Designing a nanobody against a Deinococcus PsbP domain protein

The target is a PsbP C-terminal domain-containing protein from Deinococcus, possibly just one domain of it. The site spans a loop, a sheet and a neighbouring helix. The binder is a 126-residue nanobody.

Target sequence: MKTETPALTTRLLRVPLLLAPLVLAPLAQAAGTVRVSDPKLPFSVTLPSSWVGVNFKDGLSGVSLASQAKSPAALMRFTFIPKQGKTLNLKSEFMGFEQAVRQGGATLKLVSEKPATYGGVGGLTHTYDLTQKGKTLRMQIWFGNGSKNFYNFQLTDQSSTFAKRQPQFTAALASVKFK

Starting nanobody: QVQLQESGGGLVQAGGSLRLSCAASGGLFGAYAMAWFRQAPGKAREFAAGINANGSSTDYEDSVKGRFTISRDNAKNTMYLQMNSLKPEDTAVYYCAARFNFWLPSDNPRELYHYWGKGTQVTVSS

This is the structural model for those sequences.
Amino acid sequence: MKTETPALTTRLLRVPLLLAPLVLAPLAQAAGTVRVSDPKLPFSVTLPSSWVGVNFKDGLSGVSLASQAKSPAALMRFTFIPKQGKTLNLKSEFMGFEQAVRQGGATLKLVSEKPATYGGVGGLTHTYDLTQKGKTLRMQIWFGNGSKNFYNFQLTDQSSTFAKRQPQFTAALASVKFK
Amino acid sequence: QVQLQESGGGLVQAGGSLRLSCAASGGLFGAYAMAWFRQAPGKAREFAAGINANGSSTDYEDSVKGRFTISRDNAKNTMYLQMNSLKPEDTAVYYCAARFNFWLPSDNPRELYHYWGKGTQVTVSS
């Protein structure tokens, strides 16, 4: 099965590794993972070391990873946006996302909606099936309502392989510590 | 969700300058890539300039490159278009547009803008 993923222009970047030899002594890092903790991020997260960093050049702050260098690939994104004092309704934010996707011509089906808290930040998870030009993707998106930031943490993959990737995303979400 | 309002259009002589503004409300401005499109009389609307969510990357249609500068101030929820060395062929309605950034099958930064302003007229007299 071949996906049509022209929107997945993946630029090959390594995730900056926080593998300073002196600070790698912590016992919390699981095998095959790397702890990403950067002063420019309002969180730290443990990510699969086999995934590669991606720069979408979209100007969103955070960390983005692809499961492999070549398409098709699964994508994880851990992004944040300052709230600028605004009060957010997460269902309304998901409605805006859904409208934008449908306006772009994709068919979008909400598979599930569940409240979820990671690292003490409350949020809402939506899982979608997205179909465009006969190809089906699955997206799991957590919108987190932090005190200063809106968080958008997501996994996107072909529907046929999503279940193989989801445990890695679940582990990454469980590892998040907000600063 | 986001609502866009252009301002700064008007009549200017060839060789002159104008600065357009696009004020955004009703959403998180930093979540959007932004662009200016223009529609000349009798022509299709076309991309003029684009800017990514934090302003670190810009893109210009060839006919305006070097004369137009797109910028944004996310603290003020505003995007700008500085237009210099204006020519009569720059006469058009200029539209502010926004695209919600998320992972999707399309990666063309000149395509698929979701929210649009009502436009502001720019007229360049010879």
């Amino acid at each position: 099965m071949k996906t049509e993923t022209p929107a997945l222009t993946t630029r090959l970047l390594r995730v900056p590794l926080l593998l300073a030899p002196l600070v790698l002594a912590p016992l919390a890092q699981a095998a095959g993972t790397v702890r990403v903790s950067d002063p420019k991020l309002p969180f730290s997260v443990t990510l699969p070391s086999s995934w590669v960093g991606v720069n979408f050049k979209d100007g969103l702050s955070g960390v983005s990873l692809a499961s492999q260098a070549k398409s098709p690939a699964a994508l994880m994104r851990f992004t944040f946006i300052p709230k600028q004092g605004k009060t957010l309704n997460l269902k309304s934010e998901f409605m805006g996302f859904e409208q934008a996707v449908r306006q772009g011509g994709a068919t979008l089906k909400l598979v599930s909606e569940k409240p979820a808290t990671y690292g003490g930040v409350g949020g809402l998870t939506h899982t979608y099936d997205l179909t465009q030009k006969g190809k089906t993707l699955r997206m799991q998106i957590w919108f987190g309502n932090g005190s200063k930031n809106f968080y958008n943490f997501q996994l996107t993959d072909q529907s046929s392989t999503f279940a193989k990737r989801q445990p890695q995303f679940t582990a990454a979400l469980a590892s998040v510590k907000f600063k | 969700q986001v609502q866009l309002q252009e301002s700064g259009g008007g009549l200017v002589q060839a060789g002159g300058s104008l600065r357009l503004s696009c004020a955004a409300s009703g959403g998180l401005f930093g979540a959007y890539a932004m662009a200016w499109f223009r529609q000349a009389p009798g022509k299709a609307r076309e991309f003029a300039a684009g800017i990514n969510a934090n302003g670190s990357s810009t893109d210009y249609e060839d006919s305006v490159k070097g004369r137009f500068t797109i910028s944004r101030d996310n603290a003020k929820n505003t995007m700008y278009l500085q237009m210099n060395s204006l020519k009569p062929e720059d006469t058009a309605v200029y539209y502010c547009a926004a695209r919600f950034n998320f992972w999707l099958p399309s990666d063309n930064p000149r395509e698929l803008y979701h929210y649009w302003g009502k436009g502001t007229q720019v007229t360049v007299s010879s």

Residues are numbered sequentially along each chain, without an antibody numbering scheme. At the start, the binder's CDR1 lies near target I81, L88 and F150, CDR2 follows the target loop from K57 to L60, and CDR3 reaches the helix carrying target F97 and A100. All structures and binding effects here are computed, not measured. Each design mutates the current lead, the best binder so far, and is compared with it.

1. Should we worry that N101L, in CDR3, might wreck binding? Result: No, a large gain is predicted. The asparagine rests against target D58, while leucine keeps that contact and also reaches target L60. Pairing one greasy side chain with another probably explains the gain. This design becomes the current lead.

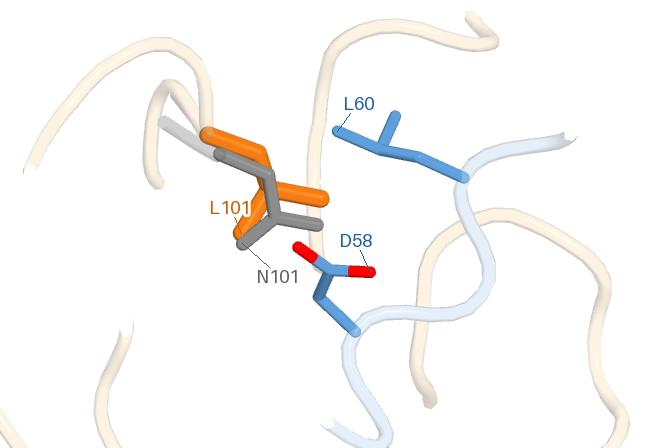
N101L beside target D58 and L60, with the old side chain gray, the new one orange and target residues blue. In every panel, a dashed line is a polar contact in that particular model; only those that persist from model to model count as bonds in the text.

2. Are A53D in CDR2 and L112Y and Y115T in CDR3 worth making together? Result: Probably not; predicted binding falls sharply. Binder A53 forms a backbone hydrogen bond with target D58, L112 rests on target G104, and Y115 grazes the helix. The mutant has no reliable modelled placement. An aspartate beside D58 could be repelled, but the cause is not isolated.

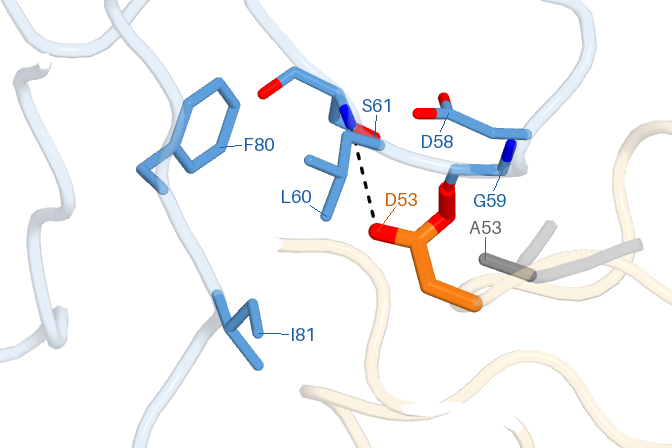
A53D near target D58, G59 and L60.

3. Where does F100Y, in CDR3, stand relative to the current lead? Result: Ahead in predicted binding. Both rings lie against target F97 and A100, so tyrosine preserves the aromatic fit while adding a hydroxyl. The contacts do not show why that helps. F100Y joins N101L in the current lead.

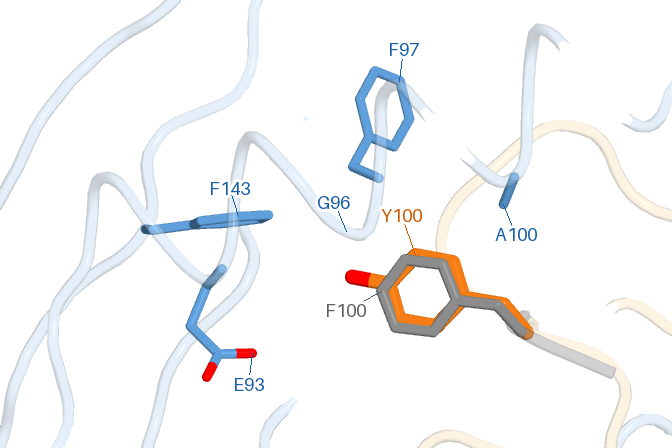
F100Y beside target F97 and A100.

4. Do A53L, L101I and Y115F make a weaker or stronger partner for the target? Result: Much weaker, the prediction suggests. The mutations enlarge binder A53 beside target G59, reshape the side chain touching target D58 and L60, and remove a hydroxyl at the helix edge. No trustworthy complex emerges. Crowding at the target loop is one possible cause.

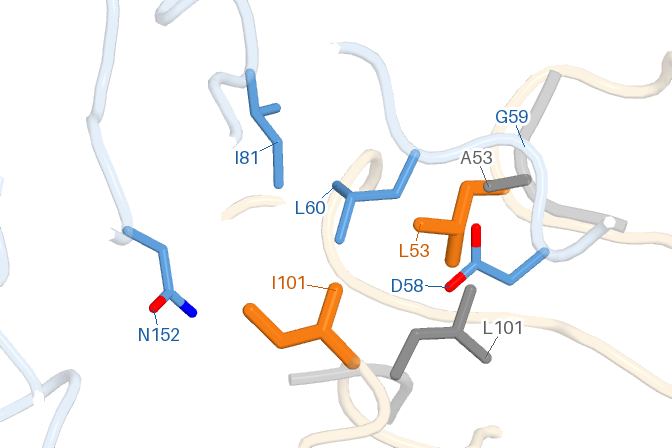
A53L and L101I near target D58, G59 and L60.

5. With L112Y alone, would the complex be more or less stable? Result: About equally stable, as modelled. Leucine touches target Q103 and G104, whereas tyrosine keeps G104 and hydrogen-bonds to its backbone. The exchange seems even, which suggests that L112Y was not the main trouble in design 2. The current lead keeps leucine.

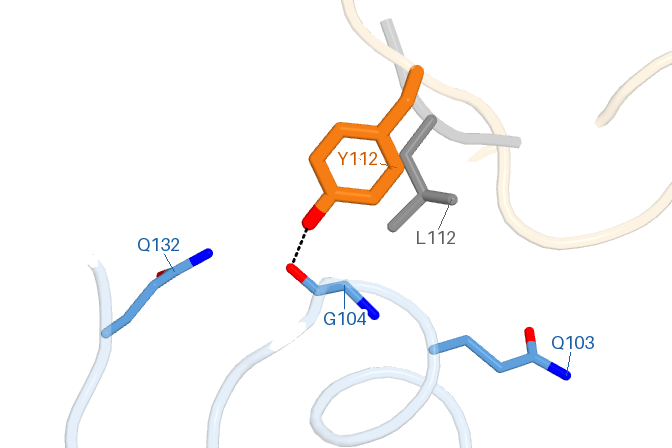
L112Y beside target Q103 and G104.

6. Is L101Q a threat to binding? Result: Yes, binding is predicted to worsen greatly. Glutamine still touches target D58 and L60, but the binder shifts. Its F102 leaves target I81 and F150, and its W103 leaves target V101, which binder L104 now touches. A polar amide may suit L60 poorly, as the starting asparagine also suggests.

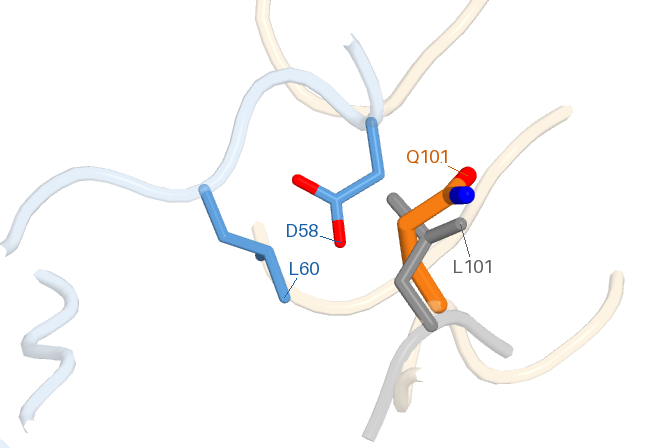
L101Q beside target D58 and L60.

7. Would G30Y in CDR1, N52R in CDR2 and P105W in CDR3 pay off? Result: Probably not; a large loss is expected. Binder G30 skims target L60 and I81, N52 hydrogen-bonds to the backbone of target K57, and P105 sits on target F56. All the replacements are bulkier and may not fit, but the mutant's position is too uncertain to tell.

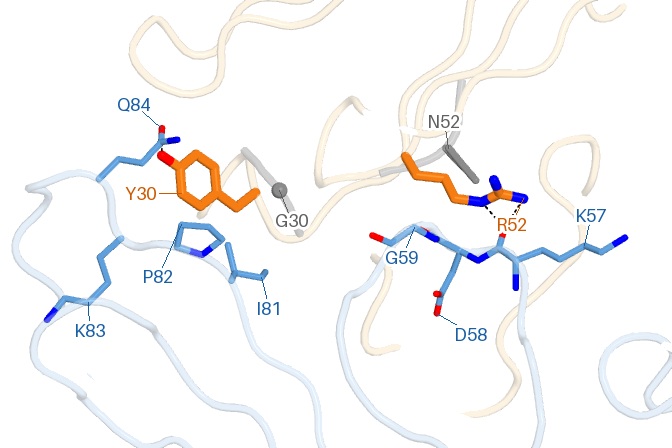
N52R and G30Y near target K57, D58, G59 and I81.

8. How does L101I alone compare with the current lead? Result: It is predicted to fall behind. Isoleucine touches target D58 and L60 just as leucine does, but binder L104 loses target L137. Branching next to the backbone may nudge CDR3, so shape seems to matter here as well as greasiness.

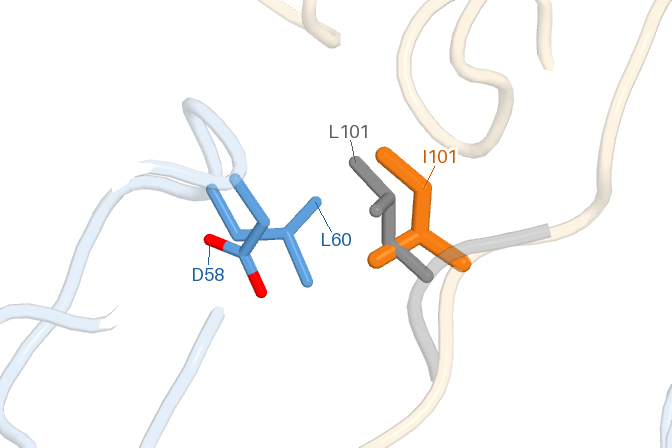
L101I beside target D58 and L60.

9. Does L104F, in CDR3, make a weaker or stronger partner? Result: Apparently neither, by prediction. Phenylalanine keeps leucine's contact with target L137 and adds target T156. This spot seems to have room for a ring without rewarding it, and the mutation is not kept.

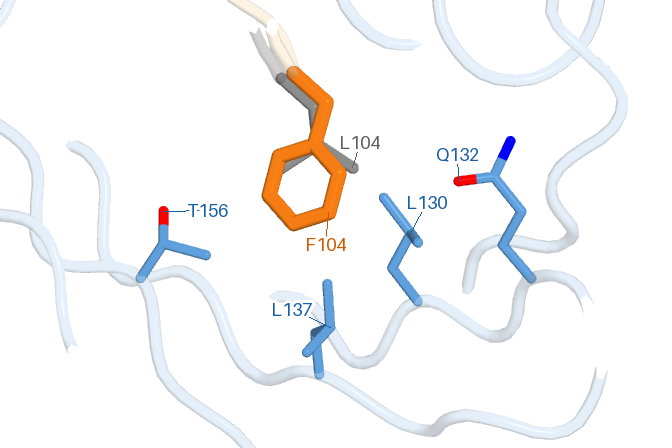
L104F beside target L137 and T156.

10. Would L28Q, N54T and W103V steady the complex or loosen it? Result: It is predicted to be far less stable. Binder L28 nestles among target I81, L88 and F150, N54 touches target G59, and W103 covers target F97, V101 and G104. The mutant finds no dependable placement. Making L28 polar and shrinking W103 could each cost hydrophobic packing.

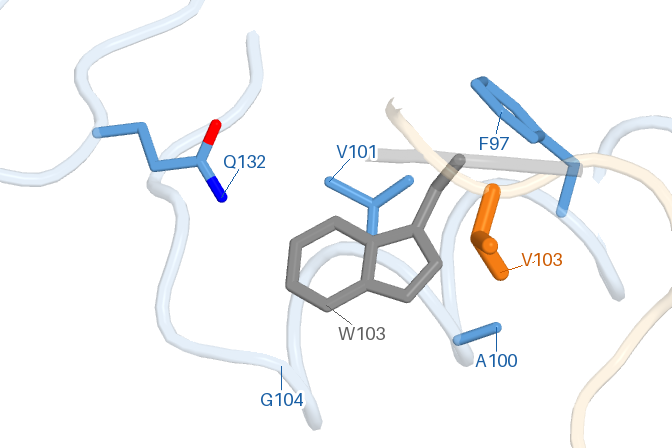
W103V near target F97, V101 and G104.

11. Should G30F, N54L and L112S worry us? Result: Yes, predicted binding drops steeply. A ring replaces the glycine near target L60 and I81, leucine replaces the asparagine on target G59, and serine shortens the side chain on target Q103 and G104. With no credible modelled complex, the loss cannot be assigned to one mutation.

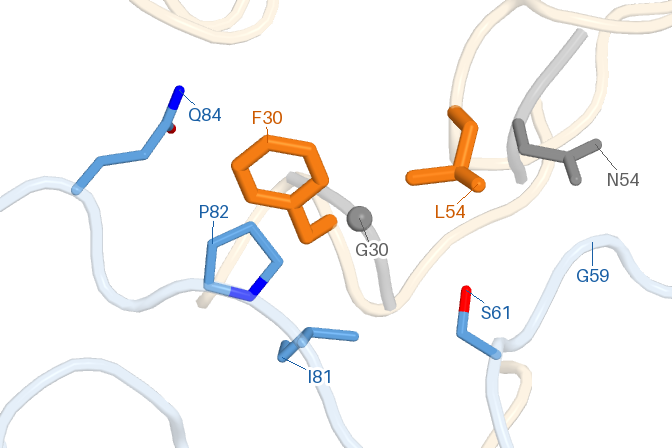
G30F and N54L near target G59 and I81.

12. Is N54Y, in CDR2, worth making by itself? Result: Probably not; binding is predicted to fall a long way. Asparagine sits snugly on target G59, while tyrosine only brushes target G59, S61, I81 and P82. Binder Y100 gains target G96, but the large ring seems unable to settle against the loop.

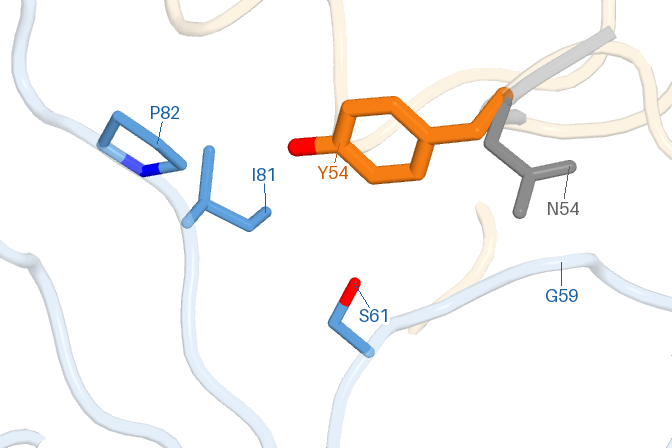
N54Y near target G59, S61, I81 and P82.

13. Where does A53F stand against the current lead? Result: Far behind in predicted binding. Phenylalanine touches target D58 and L60, but alanine's backbone hydrogen bond to D58 disappears, as does binder N52's bond to target K57. The binder shifts, and its Y100 trades target A100 for hydrogen bonds to target E93. Bulk here probably pries CDR2 off the loop, which would also fit designs 2 and 4.

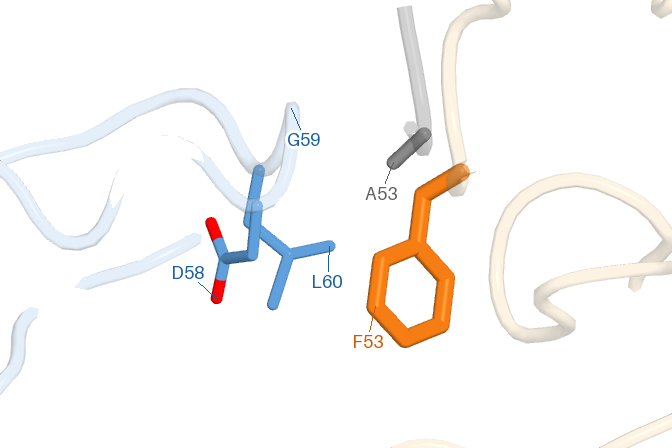
A53F beside target D58, G59 and L60.

14. Do G30R, Y100E and F102N give a weaker or stronger partner? Result: A far weaker one is predicted. The arginine reaches target P82, but the glutamate only grazes target G96 and F97, giving up tyrosine's packing on F97 and A100. Binder F102 lies among target L60, I81, F150 and N152, whereas asparagine instead makes backbone hydrogen bonds with target N152 and Q154. Losing both rings plausibly outweighs those bonds, though neither loss is tested alone.

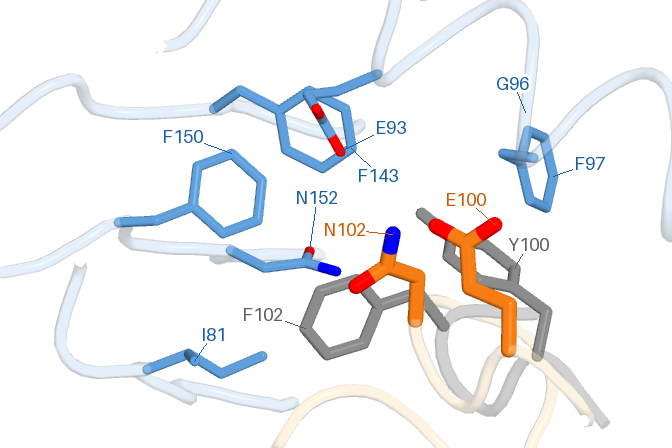
F102N and Y100E near target I81, F97, F150 and N152.

15. If N54S, Y100I and W103N go in, is the complex more or less stable? Result: Much less stable, as computed. Serine still touches target G59, but isoleucine keeps only target A100 and loses F97. Binder residue 103 leaves the helix for target R77 and Q154, hydrogen-bonding to the latter. The binder shifts, and its F102 moves from target L60 and I81 to F97. Again, lost aromatic packing is a likely contributor.

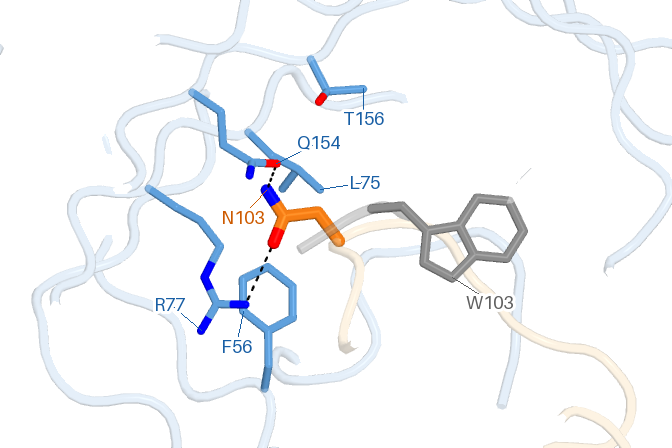
W103N near target R77 and Q154, with the old binder laid onto the new pose.

16. Might F102W, P109L and L112D, all in CDR3, damage binding? Result: No, they are predicted to enhance it. Tryptophan gives up target L60 but keeps I81, F150 and N152, adds F143, hydrogen-bonds to T79 and makes a backbone bond with Q154. Binder W103 gains target L130 and M139, and binder D107 pairs backbones with target F56, although binder N74 and L104 lose their holds on target Q84 and L137. Neither L109 nor D112 touches the target steadily, so a fuller pocket at 102 is the likeliest explanation, though it is not isolated. All three mutations enter the current lead.

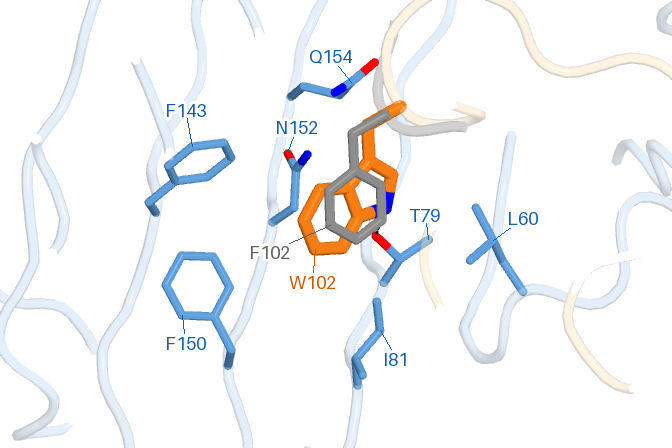
F102W among target T79, I81, F143, F150, N152 and Q154.

17. Are N52K, S106L and N108S worth adding? Result: Probably not; a steep fall in binding is predicted. Lysine lies along target K57, D58 and G59 without asparagine's hydrogen bond to the K57 backbone. Binder residue 106 only skims the target either way, and 108 makes no lasting contact. Binder A53 loses target L60, and D107 loses its pairing with target F56, so a loosened grip on this loop may be responsible.

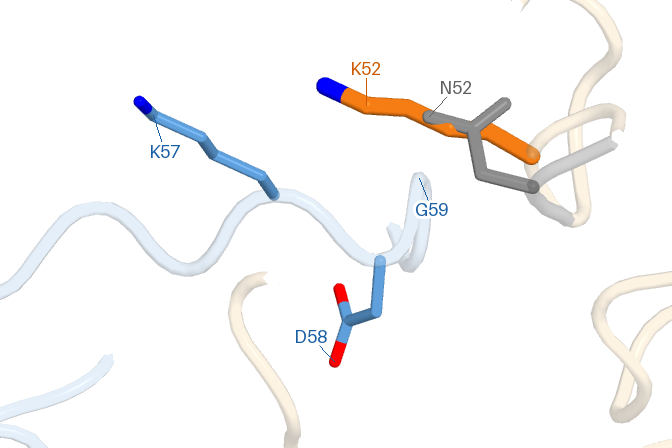
N52K beside target K57, D58 and G59.

18. How do L28I, S106I and E111D compare with the current lead? Result: They trail it in predicted binding. Binder I28 keeps target I81, L88 and F150 and adds E93, I106 moves from the target loop to L137, and residue 111 stays clear. The binder shifts, again losing A53's contact with target L60 and D107's bond with target F56. The new packing apparently fails to compensate.

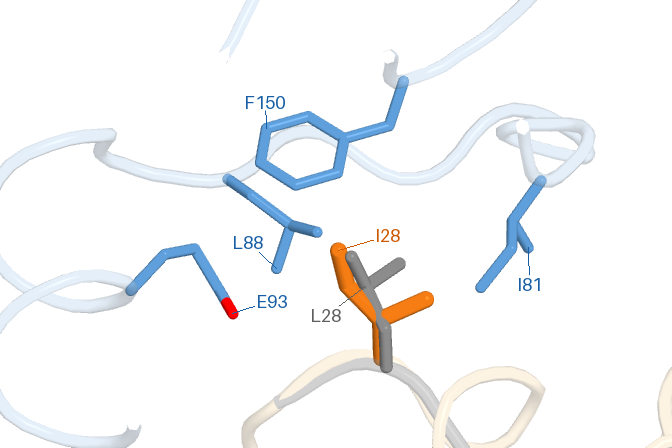
L28I among target I81, L88, E93 and F150.

The best overall is design 16, carrying F100Y, N101L, F102W, P109L and L112D. Its predicted binding is far better than the starting nanobody's, and its interface is modelled with confidence.

Final sequence: QVQLQESGGGLVQAGGSLRLSCAASGGLFGAYAMAWFRQAPGKAREFAAGINANGSSTDYEDSVKGRFTISRDNAKNTMYLQMNSLKPEDTAVYYCAARYLWWLPSDNLREDYHYWGKGTQVTVSS

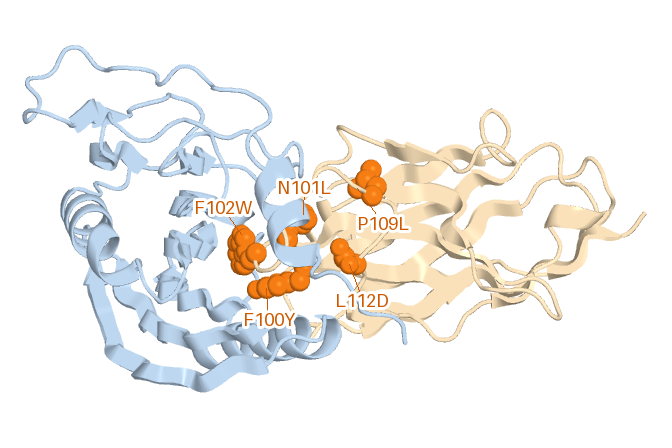
The final complex, with the target pale blue, the binder pale orange and side chains that differ from the start as orange spheres.

For this target, the predictions favor a hydrophobic, largely aromatic CDR3 core. That means binder Y100 on target F97 and A100, L101 on target D58 and L60, W102 against target T79, I81, F143 and F150, and W103 on target F97, V101, L130 and M139. The evidence is most direct at 100 and 101, since 102 and 103 change only alongside other mutations.

Around that core, the predictions favor keeping binder L28 on target I81, L88 and F150, and the compact N52, A53 and N54 hydrogen-bonded to the target loop's backbone. Binder positions 104 and 112 appear more tolerant. They disfavor bulky rings in CDR2, a polar side chain or isoleucine at 101, and combinations that strip the CDR3 rings or enlarge G30.